Q: A lone arginine projects from a helix beside two glycine-containing loops on the target, the molybdate-binding protein ModA. How does the minibinder meet this site?

Target sequence: MVFAAASLTEAFTDLGKQYEAEHEGSTVEFSFGSSSDLAAQIDQGAPADVFASADEANMERVVGAGMADGEPEEFAGNVLEIAVPQGNPGNVRGLADFSNGDLRLAICDLAAPCGNAAREVFSKAGVGASIDSYEPDVKSVLTKVELGEVDAGLVYHSDVLAAGDPIESIAIPARDEVVSTYPIVVVKDAGDPEGGREFIKLVLSDQGQAELGKWGFREP

Starting binder: MEFRLRFNGGKKSKSFILAFPDDDDIILIIEIESDGDITVKVRARVDGEFSDSAEIELPDGINSVKVTLDDYDITLEFEYDDDGDLTAIIVRID

Modelled complex:
Amino acid sequence: MVFAAASLTEAFTDLGKQYEAEHEGSTVEFSFGSSSDLAAQIDQGAPADVFASADEANMERVVGAGMADGEPEEFAGNVLEIAVPQGNPGNVRGLADFSNGDLRLAICDLAAPCGNAAREVFSKAGVGASIDSYEPDVKSVLTKVELGEVDAGLVYHSDVLAAGDPIESIAIPARDEVVSTYPIVVVKDAGDPEGGREFIKLVLSDQGQAELGKWGFREP
Amino acid sequence: MEFRLRFNGGKKSKSFILAFPDDDDIILIIEIESDGDITVKVRARVDGEFSDSAEIELPDGINSVKVTLDDYDITLEFEYDDDGDLTAIIVRID
Repeated sequence: MVFAAASLTEAFTDLGKQYEAEHEGSTVEFSFGSSSDLAAQIDQGAPADVFASADEANMERVVGAGMADGEPEEFAGNVLEIAVPQGNPGNVRGLADFSNGDLRLAICDLAAPCGNAAREVFSKAGVGASIDSYEPDVKSVLTKVELGEVDAGLVYHSDVLAAGDPIESIAIPARDEVVSTYPIVVVKDAGDPEGGREFIKLVLSDQGQAELGKWGFREP
Repeated sequence: MEFRLRFNGGKKSKSFILAFPDDDDIILIIEIESDGDITVKVRARVDGEFSDSAEIELPDGINSVKVTLDDYDITLEFEYDDDGDLTAIIVRID
């Protein structure tokens, strides 16, 4: 069982299939969600073998609770973008529009990696952000944008690539950019610690890194 | 710190997040009541946890107000269009 950040859904699903092809008779099961929710579940004794976080802070919670087996390893990076519905019906041009109370705007819950990254972006930009919806994870934000329930949201670059044509994106200027670093670890008392280590080895391999790059993740 | 928040007076309630570099946040909730009175709710968030809050009811057409939380002095200045509709709020936090 691999507990992984929602932003990793596509890349880790593909890597899971590759792992199963290389380990006949094995299956890889995933729980995708916000790293804050997944970290809380691990600290409460949920049966996870591997934890892949979208930020260092949630990994530090797992380590601090004594629930990591060994040292976490950084495997990827990501950045936020502004996602808008196809056609940009809200006429959103950039971060400054998040101060416009007339727009319907969504980010992740502030405890989630994507929510904390959003607040850091707003702090760098000096933007007081009008937020209509706080979503449990980045895929939930993406879904609201795709359905046109909001005029804009903040999601990762990888999420924009995964979504394709239903949305359009606006880059965040480099001076306001926040790079999220993704660590991975075997969970203490994993039911299959050796399988967990082999999965992490795949993620860190040239092949695993190529798969992450395909989905728009940056090197660590 | 100073923020300019755009506000359409046609909406009954809006929530804003004012994020600081040190992981502190101010959540500002502005409600416009049916009689035009304004409710201001202010909440401080420190290290991911809400720590303090204040709530004030103000008359229609108010120009400015100060709200004090233990660690913050917050000044709100209200801007209106020619029709009397709220269009912006300037927020200063000391």

A: Its first strand forms backbone hydrogen bonds with target Ser99 and Gly101, and its second with target Ala129 and Ile131. Aspartates on its third strand meet that arginine, Arg119. All structures and binding outcomes here are computed predictions, with nothing measured experimentally.

Q: Does mutating the binder with Arg4Tyr+Arg6Gln+Phe16Met weaken binding?

A: Yes, it is predicted to. Binder Gln6 keeps the backbone pairing but loses arginine's other contacts, including a salt bridge to target Asp97. Met16 rests against target Gly128, whereas phenylalanine covered Ala129 and Ser130, and position 4 stays peripheral. Contacts also shift elsewhere, so no single mutation can be blamed. The start remains the incumbent, the best design so far, on which each variant is built.

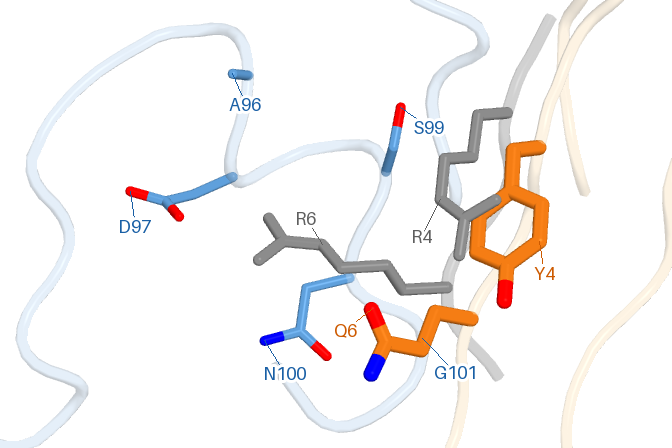
Arg6Gln and Arg4Tyr near target Asp97 and Ser99, with old side chains gray, new ones orange and target residues blue. The close-ups each come from a single predicted structure, whose polar contacts are dashed; the discussion ignores those that don't recur across predictions.

Q: Will Arg45Lys let the binder engage the target more strongly?

A: No, less strongly in the model. Arg45, on the binder's fourth strand, lies against target Leu110, which lysine only grazes. Both carry a positive charge, so arginine's longer reach and flat tip probably matter, despite the like charge of target Arg119 nearby.

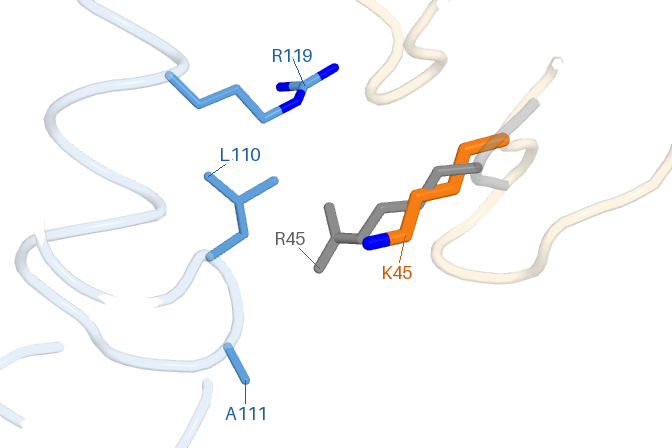
Arg45Lys beside target Leu110 and Arg119.

Q: Would you expect Arg6Tyr+Lys11Tyr+Ser15Thr to push affinity up or down?

A: Down, and far down, by prediction. In the incumbent, these positions contact the target around Asp97, Asp102 and Ile131, respectively. The variant cannot be placed reliably on the target, so there are no trustworthy new contacts to explain the drop.

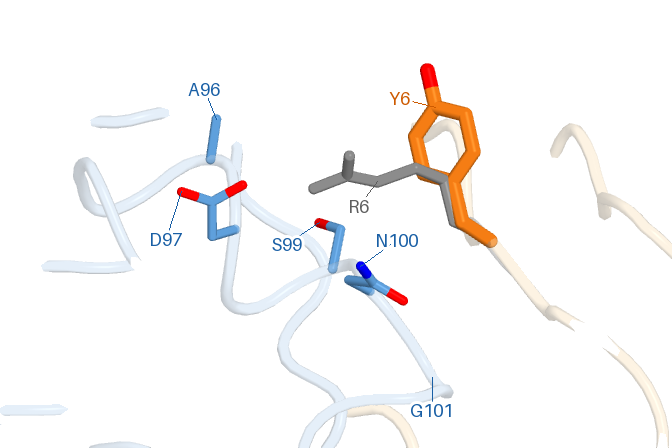
Arg6Tyr with target Asp97, Ser99 and Asn100.

Q: Does the Asp23Gly variant weaken or strengthen the association?

A: It strengthens the predicted association and becomes the incumbent. Binder Asp23 formed a salt bridge with target Arg119 but also sat near the negative charge of target Glu120. Glycine gives up the bridge and removes the repulsion. That relief may outweigh the loss, since binder Asp25 still pairs with the arginine, although added backbone freedom could also contribute. Elsewhere, binder Lys12 gains a salt bridge to target Asp102, while binder Lys11 and Lys14 each lose a hydrogen bond.

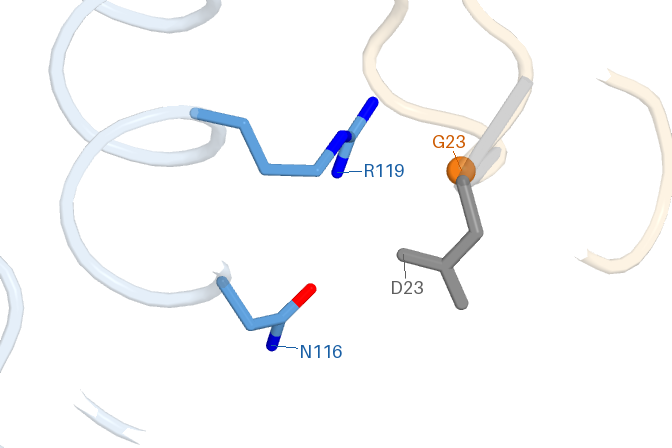
Asp23Gly near target Asn116 and Arg119.

Q: Can Arg6Tyr+Asn8Ser+Ser15Thr be regarded as beneficial?

A: No, it is computed to be detrimental. Binder Tyr6 keeps the backbone pairing without the bridge to target Asp97. Ser8 retains the hydrogen bonds to target Asp102 but lacks the larger asparagine's packing, and Thr15 still pairs with target Ile131. Binder Arg45 also slips off target Leu110. These losses may add up.

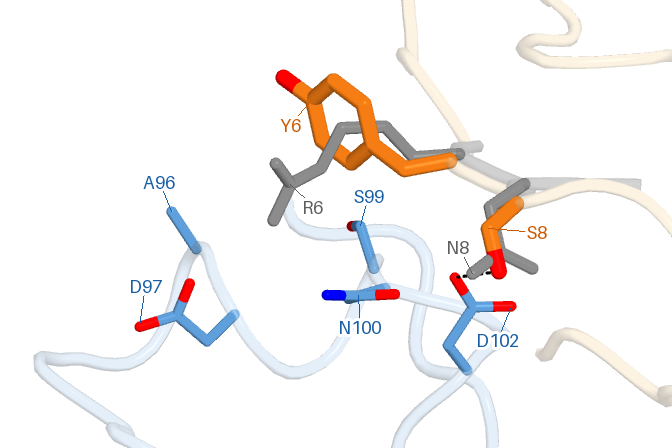
Arg6Tyr and Asn8Ser with target Asp97, Ser99 and Asp102.

Q: Is binding lost with Arg6Tyr+Phe7Met+Gly23Glu?

A: Yes, predicted binding declines sharply. The bridge to target Asp97 goes, Met7 loses phenylalanine's faint contact with target Asp102, and binder Asn8 loses its backbone hydrogen bond to that aspartate. Glu23 restores a negative charge without restoring the bridge to target Arg119, plausibly a poor trade, though its effect is not isolated.

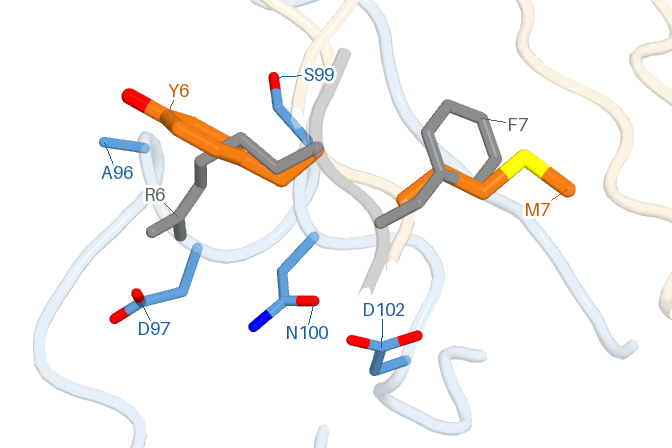
Arg6Tyr and Phe7Met near target Asp97, Ser99 and Asp102.

Q: Does Gly48Glu weaken binding?

A: Yes, in the prediction it does. This binder loop position has no lasting contact with the target before or after, so contacts do not explain the result. The loop may need a backbone shape that glycine adopts more easily.

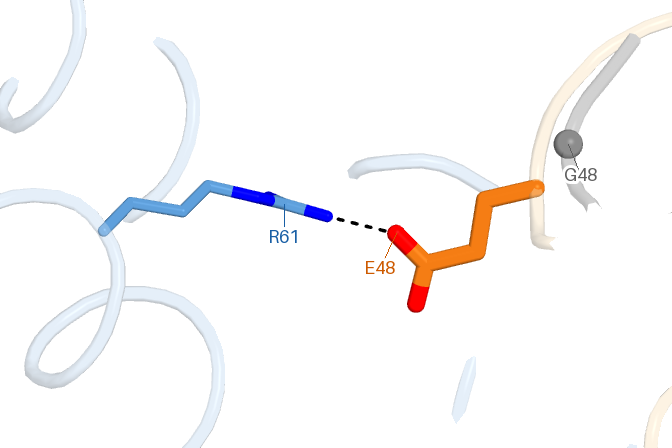
Gly48Glu with target Arg61.

Q: Will Lys11Tyr alone give stronger engagement?

A: No, the modelled engagement is far weaker. In the incumbent, this loop lysine has no steady partner on the target, yet with tyrosine the binder's placement becomes uncertain. Swapping a flexible, charged side chain for an aromatic ring might disturb the turn between the first two strands, but no contact shows this.

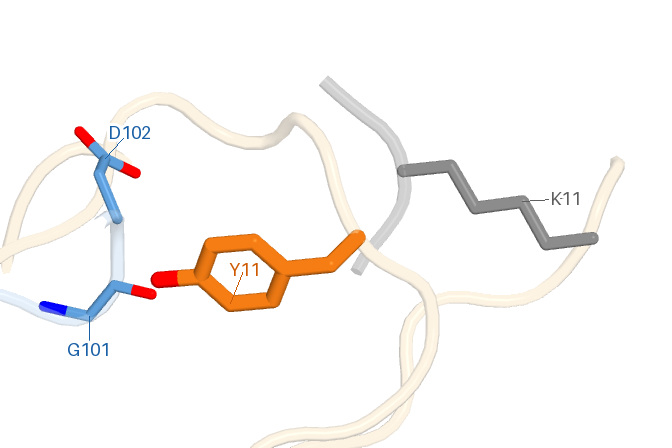
Lys11Tyr near target Gly101 and Asp102.

Q: In your opinion, does Ser15Asn+Pro21Glu+Asp25Asn move affinity up or down?

A: Down, by a large predicted margin. Binder Ser15 paired with target Ile131, Pro21 brushed target Ser123, and Asp25 formed a salt bridge with target Arg119. Neutral asparagine cannot keep that bridge, and replacing proline may loosen the loop. These remain inferences, because the variant has no dependable modelled arrangement.

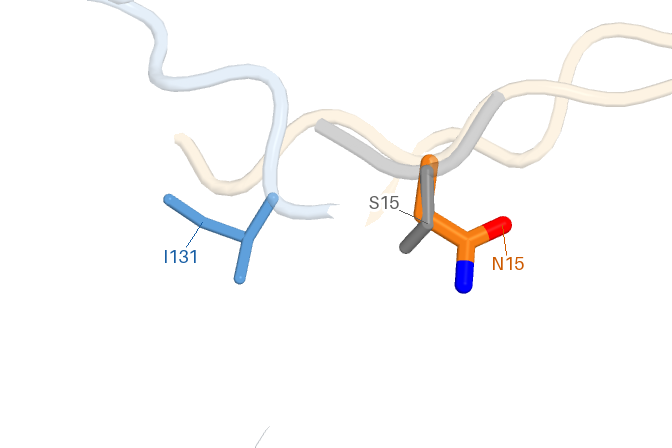
Ser15Asn beside target Ile131.

Q: Does Arg6Tyr+Ile17Leu+Phe20Leu weaken or strengthen the association?

A: It strengthens it in the model, and all three mutations join Asp23Gly in the incumbent. Tyr6 keeps the backbone pairing and leans on target Ser99, giving up target Asp97 and Asn100. Leu17 still meets target Leu110, a natural hydrophobic match, and keeps its backbone bond to target Ala129 while losing the packing there. Leu20 retains the backbone bond to target Arg119. The contacts offer no clear reason for the gain, and the credit belongs to the set, especially as Tyr6 also appears in losing variants.

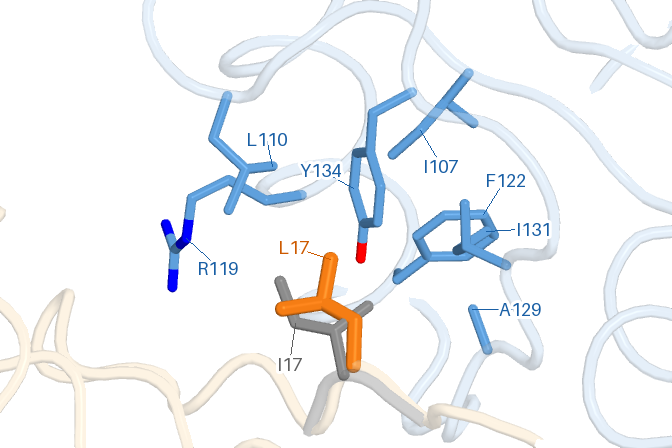
Ile17Leu among target Ile107, Leu110, Phe122, Ala129 and Ile131.

Q: Can Met1Ala+Leu20Lys+Gly23Ala be counted as beneficial?

A: No, it is predicted to be highly detrimental. Binder Met1 and Gly23 only skimmed the target, and Leu20 bonded to target Arg119 through its backbone. Lysine could bring an unwelcome positive charge near that arginine, but the new complex is too uncertain to assign a cause.

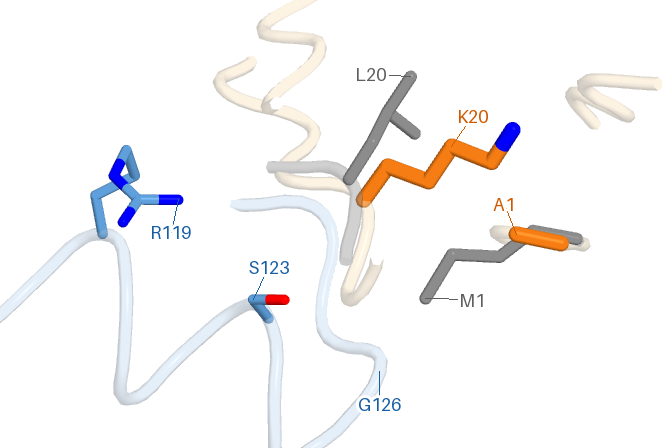
Leu20Lys and Met1Ala with target Arg119, Ser123 and Gly126.

Q: Is binding lost with Lys11Tyr on the present incumbent?

A: Yes, computed binding declines. Tyrosine makes only glancing contact with target Gly101 and Asp102, where lysine had no steady contact, and neighbouring binder Lys12 loses its salt bridge to Asp102. The penalty is smaller than before, but both results fit a loop that accommodates the ring poorly.

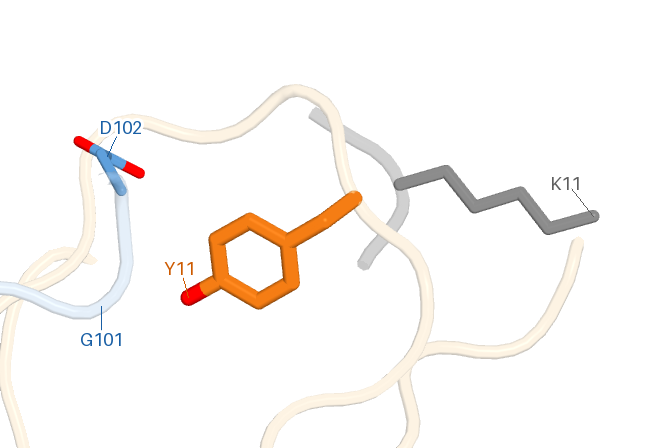
Lys11Tyr beside target Gly101 and Asp102.

Q: Does Gly9Ala+Ser15Met+Leu20Phe weaken binding?

A: Yes, according to the prediction. Met15 loses serine's backbone pairing with target Ile131, Ala9 loses a light touch on target Asp102, and binder Phe16 leaves target Gly101. Phe20 keeps the bond to target Arg119. Poorer seating of the second strand is a plausible cause, whichever mutation produces it.

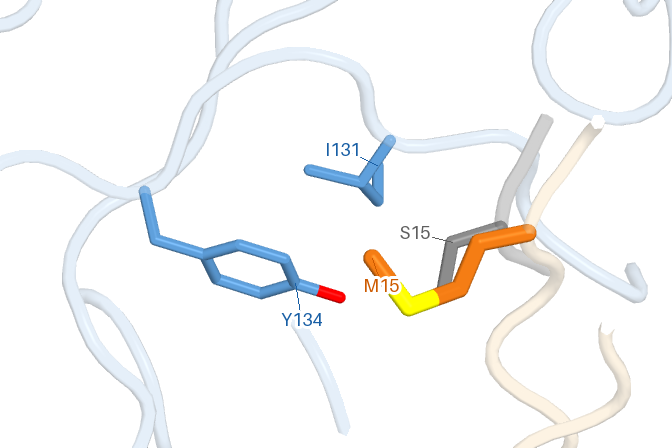
Ser15Met near target Ile131 and Tyr134.

Q: Will Ser15Thr+Phe16Tyr+Phe50Glu let the binder hold the target more strongly?

A: No, much less strongly, as modelled. The pairing with target Ile131 disappears, and Tyr16 keeps only target Ser130 of phenylalanine's three packing partners. Binder Lys12 loses its bridge, and Lys14 its hydrogen bond to target Leu103. Binder position 50 stays off the interface, so any effect of its new charge is presumably indirect.

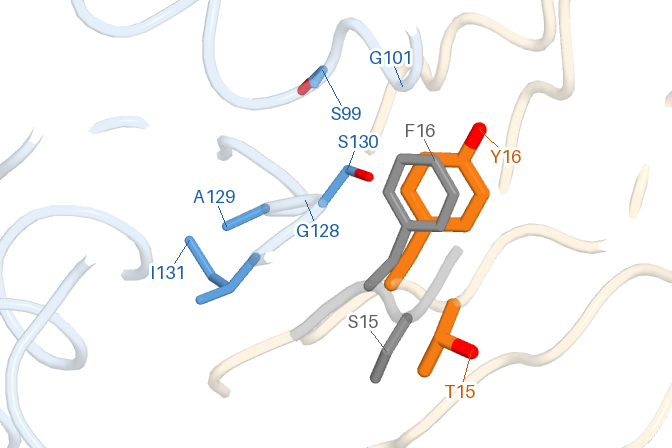
Phe16Tyr and Ser15Thr with target Gly101, Ala129, Ser130 and Ile131.

Q: Which way do you expect Leu5Gln to push affinity?

A: Steeply down, in the prediction. Leu5, on the binder's first strand, sits against target Gly128. Glutamine keeps that contact and even adds a hydrogen bond to the glycine's backbone, so the contacts alone do not explain the loss. Taking a polar amide out of water may cost more than the bond repays, or leucine may support the binder's fold.

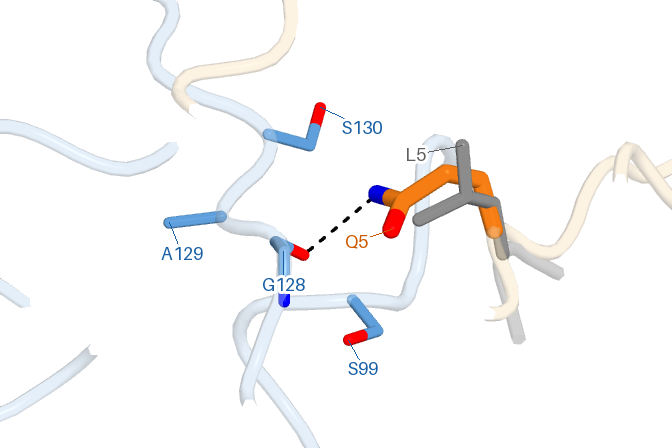
Leu5Gln near target Ser99, Gly128 and Ala129.

Q: Does the Leu5Asn+Tyr6Pro+Phe16Leu variant weaken or strengthen the association?

A: It weakens the computed association. Asn5 no longer reaches target Gly128. Pro6 loses the pairing with target Ser99 and Gly101, consistent with proline lacking a backbone hydrogen to donate. Leu16 covers only target Ser130, and binder Lys12, Lys14 and Ala19 each lose a polar contact. Both strands seem to loosen.

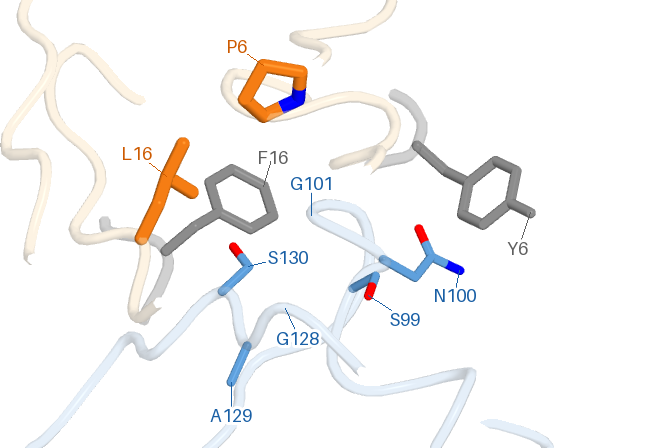
Phe16Leu and Tyr6Pro with target Ser99, Gly101 and Ser130.

Q: Can Ser15Thr+Phe16Trp+Ile56Phe be regarded as helpful for engagement?

A: No, the prediction makes it detrimental. Trp16 gains a hydrogen bond and packing with target Ser99 but leaves target Gly101 and Ala129, and Thr15 loses the pairing with target Ile131. Binder Lys14, Asp25 and Arg45 also shed contacts, while position 56 has no steady ones either way. The larger ring may displace the strand, though the other mutations could contribute.

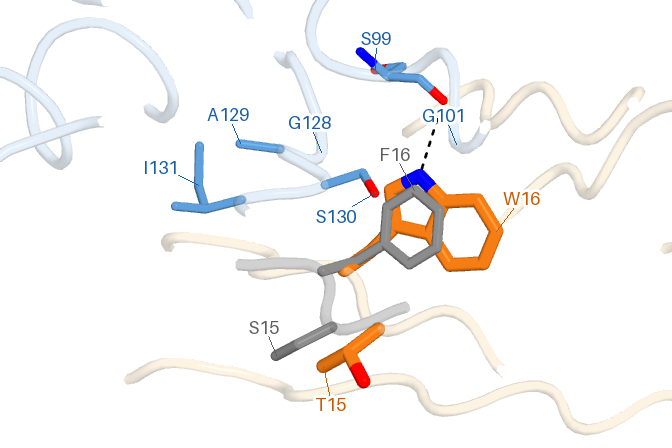
Phe16Trp and Ser15Thr near target Ser99, Ser130 and Ile131.

Q: Which design comes out best overall?

A: The one carrying Arg6Tyr+Ile17Leu+Phe20Leu+Asp23Gly. It is predicted to bind far better than the start, with a confidently modelled interface.

Final binder: MEFRLYFNGGKKSKSFLLALPDGDDIILIIEIESDGDITVKVRARVDGEFSDSAEIELPDGINSVKVTLDDYDITLEFEYDDDGDLTAIIVRID

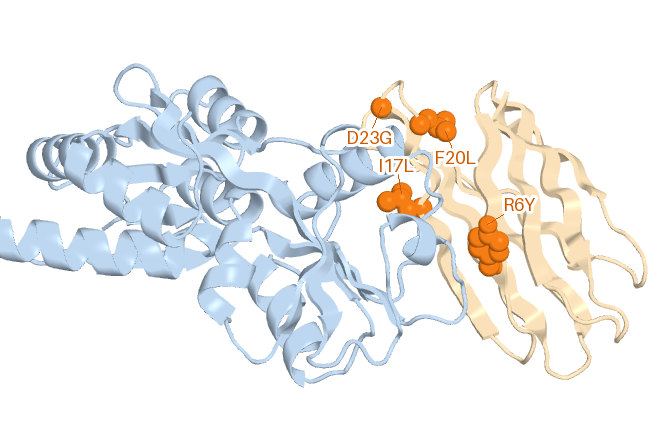
The whole final complex, with the target pale blue, the binder pale orange and the side chains that differ from the start as orange spheres.

Q: What does this target want from a binder?

A: The predictions favor two strands that pair with the target's exposed loop backbone: binder position 6 with target Ser99 and Gly101, and positions 15 and 17 with target Ile131 and Ala129. Hydrophobic side chains accompany that pairing. Binder Phe3, Leu5 and Leu18 gather around target Gly128, Phe16 spans both target loops, and Leu17 and the long Arg45 meet target Leu110. Tyr6, Leu17 and Leu20 are favored as a group.

Around these, the preferred design complements the target's charges. Binder Asn8 and Lys12 meet target Asp102, and Lys14 meets target Asp132. Target Arg119 is held by binder Asp25 and the backbone at positions 20 and 24, with glycine preferred over another aspartate at 23.

Single mutations argue against glutamine at binder position 5, tyrosine at 11, lysine at 45 and glutamate at 48. Every variant replacing Ser15 or Phe16 also fares worse, as does the one with proline at 6, though always alongside other mutations. On that weaker evidence, the predictions favor a small serine at 15, phenylalanine at 16 and nothing that interrupts the backbone pairing.